The target was a mycothiol-dependent maleylpyruvate isomerase metal-binding domain-containing protein from Streptomyces: MIAWLPQMLDSPAPDSAEIAAAGYYRPDDRFSPQTNATRIDLARNHAAECGNGAALADDFAAMWQRVDRLCRDQPENRVVRTRHGDAMLLSEFLITRVVEVAVHGLDLAEALECEPWLTAEAGMVVRELLLGSGQLDAVRELGWDEPTFLRKATGRAALDATETAQVERLGIQWLTLG

The starting design was a 64-residue minibinder: MKSKEEIYLEAVKKSMEEAQKHGEEIAKLAKEGGIALESPEADLEEFLDFFIALGLFLREFKKQ

Predicted starting complex, target first:
Amino acid sequence: MIAWLPQMLDSPAPDSAEIAAAGYYRPDDRFSPQTNATRIDLARNHAAECGNGAALADDFAAMWQRVDRLCRDQPENRVVRTRHGDAMLLSEFLITRVVEVAVHGLDLAEALECEPWLTAEAGMVVRELLLGSGQLDAVRELGWDEPTFLRKATGRAALDATETAQVERLGIQWLTLG
Amino acid sequence: MKSKEEIYLEAVKKSMEEAQKHGEEIAKLAKEGGIALESPEADLEEFLDFFIALGLFLREFKKQ
Repeated sequence: MIAWLPQMLDSPAPDSAEIAAAGYYRPDDRFSPQTNATRIDLARNHAAECGNGAALADDFAAMWQRVDRLCRDQPENRVVRTRHGDAMLLSEFLITRVVEVAVHGLDLAEALECEPWLTAEAGMVVRELLLGSGQLDAVRELGWDEPTFLRKATGRAALDATETAQVERLGIQWLTLG
Repeated sequence: MKSKEEIYLEAVKKSMEEAQKHGEEIAKLAKEGGIALESPEADLEEFLDFFIALGLFLREFKKQ
């Protein structure tokens, strides 16, 4: 179950942040193959005839405006508690939400056999999370475009032997998501 | 400079626009994969759960 932003914001703010976005993705059972299978099973338990994309868009405009307003009304240093019990700055939690939309948007674009729709700003957020501040120049040497980088860094595409050697030679390490 | 909120909401909007554009294909893939889909109500997090689950399932489904 994913934490609901309005529900989180209605809850009392924790006193201080415990983790940043990188800490949200630390290795533990929340991202295990078993937990991911549970997420798929929960999706399968939703009983609905699949609608069309137009109906989805109308409902989401209202949801957007609500989330946008609620977030804009928060102080800059607002802390929230995630469904996993972690206290995080709202801004750091939102980084995790960008990651989820971006990465699973790549999965959906792949399944639809269409061009990725990753926005430039979302790609930057994910890349900065995965690499931190110190590796951007070294990663440029690889010559990968943003969707290619994200697929390889998240295990959605494999590195070949040449790429593996380059990554090792350049000392590049990225955060593992899940 | 865009805030993380703006970046997030713009990414969601783009995903919704593409989902609308590909609605029939998405419905076909979900049916073939045995996923019962429900339209999100006015809850952005339920949309994200749906989107994440569909992406994870289709990635695993296409490996077969």

The site was mostly helical. It offered hydrophobic side chains such as Leu56, Phe60, Trp64, Val101 and Leu108, while loops contributed the N-terminal residues, Arg83, Trp117 and Thr119. The binder lay across it as two helices joined by a loop. All structures were modelled, and each mutation's effect on binding was assessed by computation rather than by experiment.

The first round, Ser15→Gln in helix 1, improved predicted binding. Serine had made a hydrogen bond to target Trp117. Glutamine packed against target Val101 and Ala102 and hydrogen-bonded to both the backbone and side chain of Thr119. Its extra length probably let it lie against the helix while offering its amide to the loop, although the whole pose shifted too. This variant became the working design.

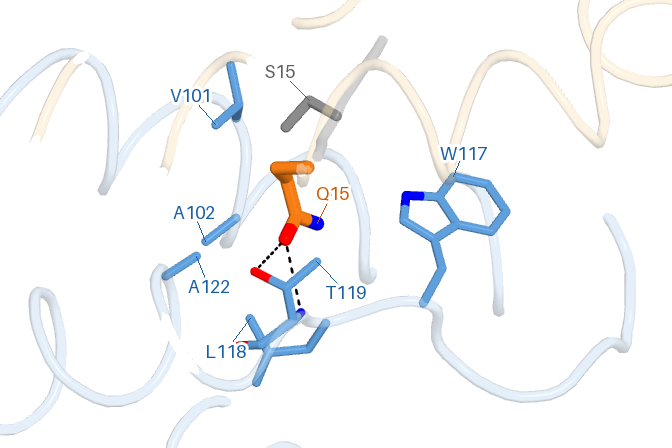
Ser15→Gln near target Val101, Ala102, Trp117 and Thr119, with the old binder laid onto the new pose, the old side chain gray, the new one orange and target residues blue. Only one of the repeated predictions is pictured each time, with dashes for its possible hydrogen bonds; the text follows the consensus of the predictions, so the two can differ.

Lys13→Met, also in helix 1, left predicted binding unchanged. Both side chains rested on target Trp64, suggesting that the aliphatic stem of lysine already provided what methionine could offer the indole ring. The working design kept lysine.

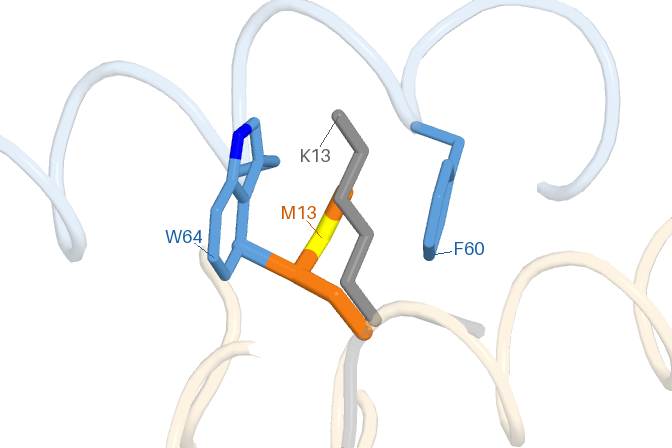
Lys13→Met beside target Phe60 and Trp64.

In the binder's loop, Glu41→Asp was predicted to be tolerated. Glutamate had only grazed target Arg66, and the shorter aspartate found no lasting partner. There was apparently little to lose here, and the mutation was not carried forward.

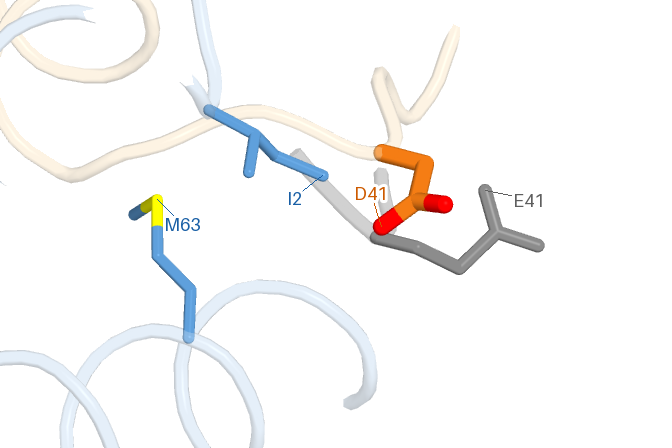
Glu41→Asp with target Ile2 and Met63.

Leu44→Ile, at the start of helix 2, made no appreciable difference to predicted binding. Leucine had packed against target Met63 and Val67, whereas the β-branched isoleucine held no steady contact, and binder Leu48 also came away from target Val101. The contacts did not explain why these losses cost so little. Leucine stayed.

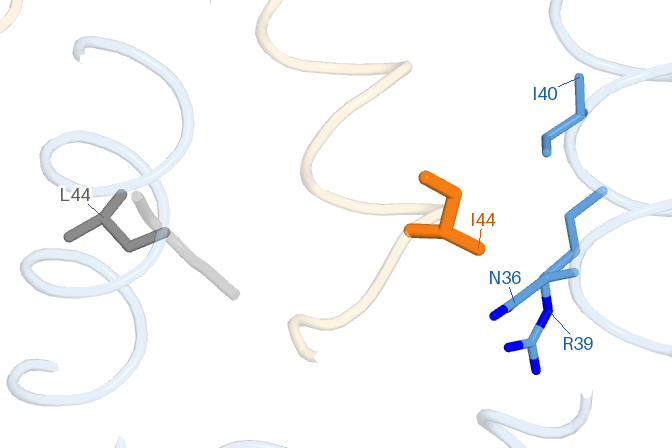
Leu44→Ile with target Asn36, Arg39 and Ile40, the old binder superposed on the new pose.

Near the other end of helix 2, Phe61→Arg brought a predicted gain and entered the working design. Neither residue touched the target consistently. New contacts appeared elsewhere, with binder Gln15, Ala27 and Lys31 meeting target Leu118, Asn52 and Cys50, respectively. A charged side chain generally suits an exposed position better than an aromatic ring does, but no direct interaction accounted for the result.

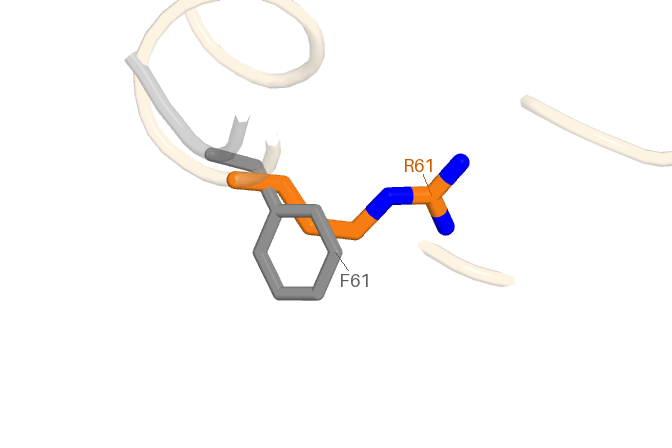
Phe61→Arg, with no target residue near enough to be drawn.

The next round, Asp49→Met in helix 2, was predicted to weaken binding. Aspartate had formed a salt bridge with target Arg83, while methionine merely brushed that arginine and Trp4. Giving up a charge pair for so little packing was the likely cause, and aspartate was retained.

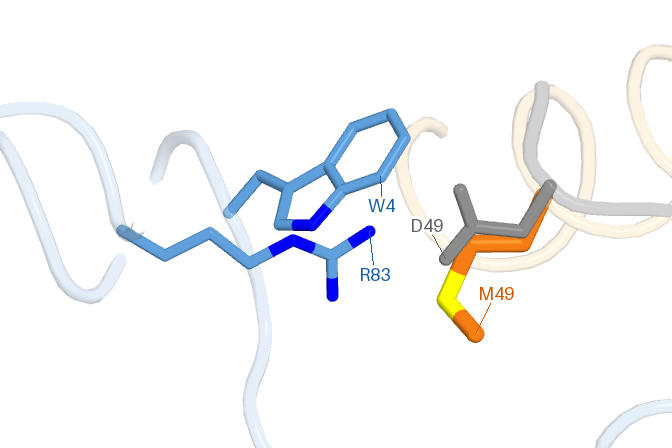
Asp49→Met next to target Trp4 and Arg83.

Asp43→Ile, in the loop, reduced predicted binding and was set aside. Aspartate had hydrogen-bonded to the backbone of target Leu5 and packed against Pro6. Isoleucine made only a glancing contact with target Met63, and the backbone of binder Ala42 lost its hydrogen bond to target Arg66. The carboxylate seemed to tether the loop to the target's N-terminal segment in a way that a hydrocarbon could not.

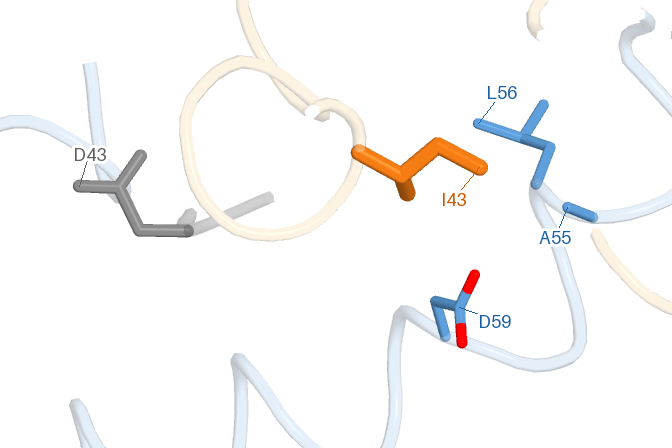
Asp43→Ile with target Ala55, Leu56 and Asp59, the old binder overlaid on the new pose.

With Phe57→Gln in helix 2 came a predicted loss. The ring had lain against target Arg44, and glutamine settled against Ile40 instead. A broad aromatic face can cover an arginine side chain well, and a flexible amide was presumably a poor substitute. Binder Phe47 also lost touch with target Asp59. The working design kept Phe57.

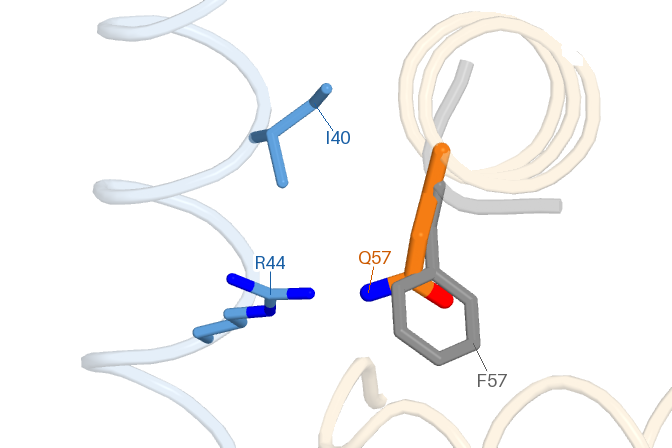
Phe57→Gln alongside target Ile40 and Arg44.

Asp49→Ile was predicted to be damaging and was not kept. The salt bridge to target Arg83 disappeared again, and isoleucine scarcely reached target Met1. Two differently shaped hydrophobic residues had now fared worse here, which pointed to the missing charge. Both variants also lost the contacts of binder Gln15 with target Leu118 and binder Lys31 with target Cys50, so the cost may not have been entirely local.

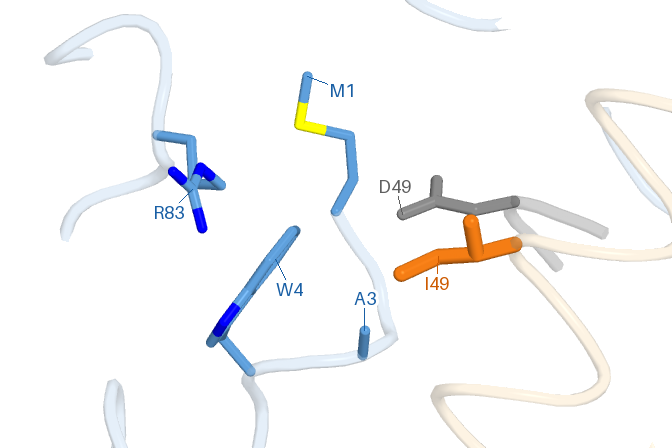
Asp49→Ile with target Met1, Ala3, Trp4 and Arg83.

One residue earlier in helix 2, Leu48→Asp reduced predicted binding. Leucine had packed against target Arg97 and Val101. Aspartate instead contacted target Met1 and Ile2 and hydrogen-bonded to their backbone, while binder Ala42 lost its bond to target Arg66. The new polar contacts apparently could not repay the lost hydrophobic packing and the cost of desolvating a charge. Leucine remained.

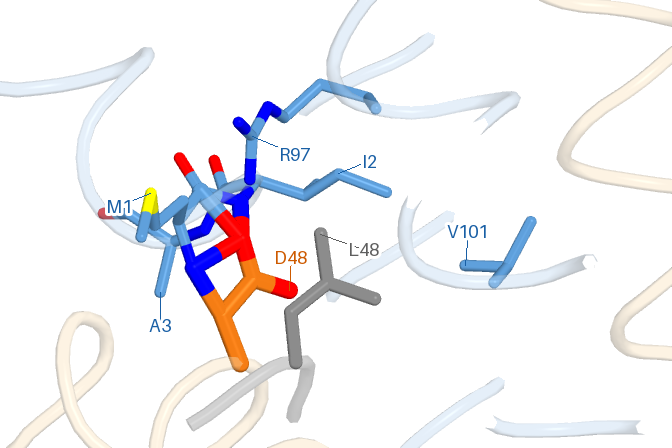
Leu48→Asp among target Met1, Ile2, Arg97 and Val101.

Back in helix 1, predicted binding was unchanged by Lys14→His. Lysine's salt bridge to target Glu121 became a hydrogen bond from histidine, and packing against that glutamate persisted. Either polar partner seemed adequate, and the working design stayed as it was.

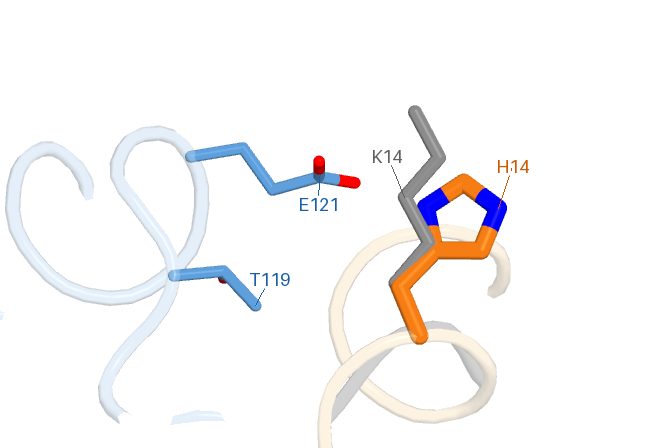
Lys14→His beside target Thr119 and Glu121.

Gln20→Met, further along helix 1, was predicted to strengthen binding. Glutamine had touched target Ala57 and Phe60, and methionine kept both and added Leu56. These residues form a nonpolar patch, which probably suited a flexible thioether better than an amide that needs hydrogen-bond partners. Contacts also changed elsewhere, with binder Glu24 reaching target Gly53, for example. Met20 joined the working design.

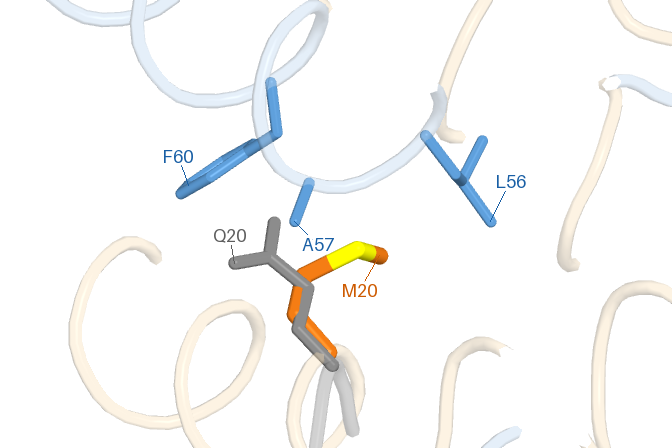
Gln20→Met with target Leu56, Ala57 and Phe60.

Early in helix 1, Tyr8→Ile was predicted to be tolerated. Isoleucine preserved the packing against target Ser91, Leu94 and Ile95 but gave up Val125, while binder Lys4 gained a salt bridge to target Glu92. A smaller hydrophobic residue appeared sufficient, perhaps helped by that new pair. Tyrosine was kept.

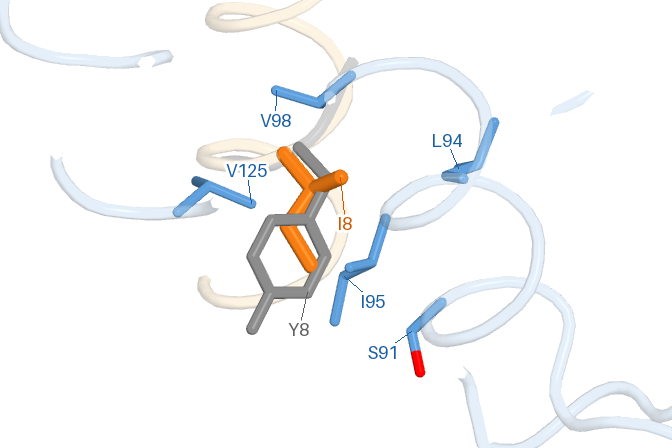
Tyr8→Ile near target Ser91, Leu94, Ile95 and Val125.

Ala19→Gly, in the middle of the same helix, had no clear effect on predicted binding. The alanine methyl group had rested on target Trp117, which glycine hardly touched. That small contact seemed dispensable, possibly because binder Glu18 and His22 also lay against the tryptophan. Alanine stayed in place.

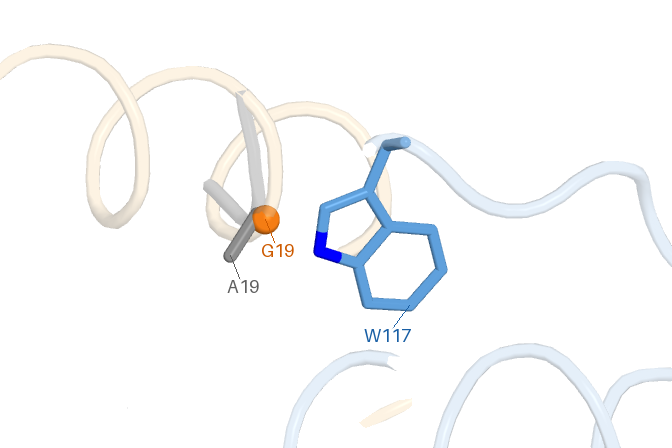
Ala19→Gly next to target Trp117.

The following round, Gln15→Glu, left predicted binding about where it was. Glutamate retained the hydrogen bonds to target Thr119 and the packing against Val101, Leu118 and Ala122. It lost the contact with target Ala102 and the bond to the Trp117 backbone, plausibly because a carboxylate lacks the amide's donor. Taken with the serine result, this suggested that reaching Thr119 and the nearby nonpolar surface mattered more than charge. Glutamine was retained.

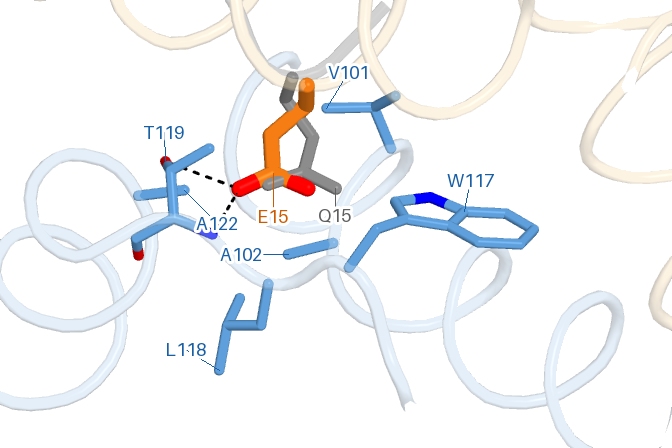
Gln15→Glu among target Val101, Trp117, Leu118, Thr119 and Ala122.

In helix 2, Phe47→Trp was predicted to be neutral. The larger ring kept target Asp59, Phe60 and Met63 and extended to Leu56, but other contacts slipped, including that of binder Ile26 with target Trp117. The patch had room for either aromatic, and the gains and losses may have cancelled. Phenylalanine stayed.

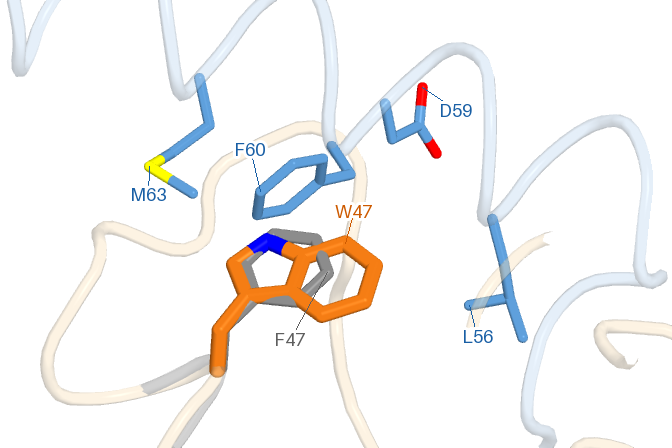
Phe47→Trp with target Leu56, Asp59, Phe60 and Met63.

Leu9→Phe in helix 1 left predicted binding unchanged and was not adopted. Phenylalanine added target Val67 to the Trp64, Cys71 and Leu94 contacts that leucine had made. Leucine probably covered this hydrophobic surface well enough already.

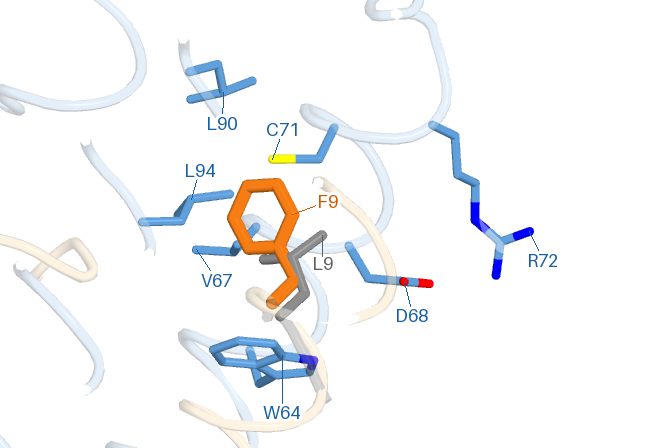
Leu9→Phe near target Trp64, Val67, Cys71 and Leu94.

The best design overall carried Ser15→Gln, Gln20→Met and Phe61→Arg. Its predicted binding was greatly improved over the start, and its interface was modelled with confidence.

Its sequence was: MKSKEEIYLEAVKKQMEEAMKHGEEIAKLAKEGGIALESPEADLEEFLDFFIALGLFLRERKKQ

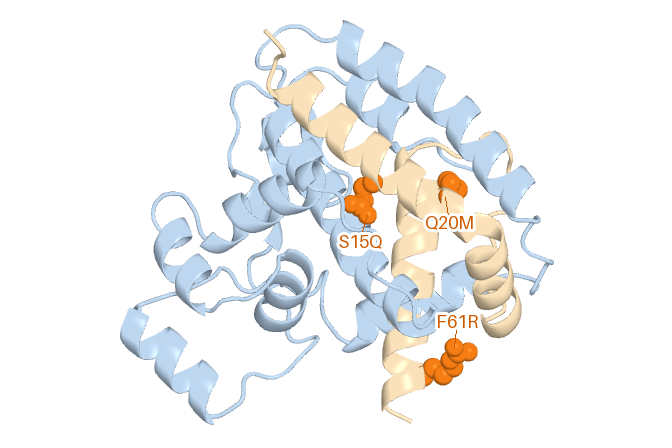
The final complex, with the target pale blue, the binder pale orange and the side chains of binder Gln15, Met20 and Arg61 as orange spheres.

Taken together, the predictions favored a broad hydrophobic interface held in register by a few polar anchors. On helix 1, they preferred a long polar residue at position 15, glutamine or glutamate, to reach target Thr119, and methionine at position 20 against target Leu56, Ala57 and Phe60. In the loop and helix 2, they favored Asp43 on the target's N-terminal backbone, Leu48 against target Arg97 and Val101, Asp49 paired with target Arg83, and Phe57 over target Arg44. Arginine was preferred to phenylalanine at position 61, off the contact surface.

Binder positions 8, 9 and 47 each accepted another hydrophobic residue, and extra bulk at 9 or 47 brought no predicted gain. The mutations to avoid were those that changed the chemical character of an anchor: hydrophobic residues in place of the binder's Asp43 or Asp49, a charge in place of Leu48, or an amide in place of the Phe57 ring.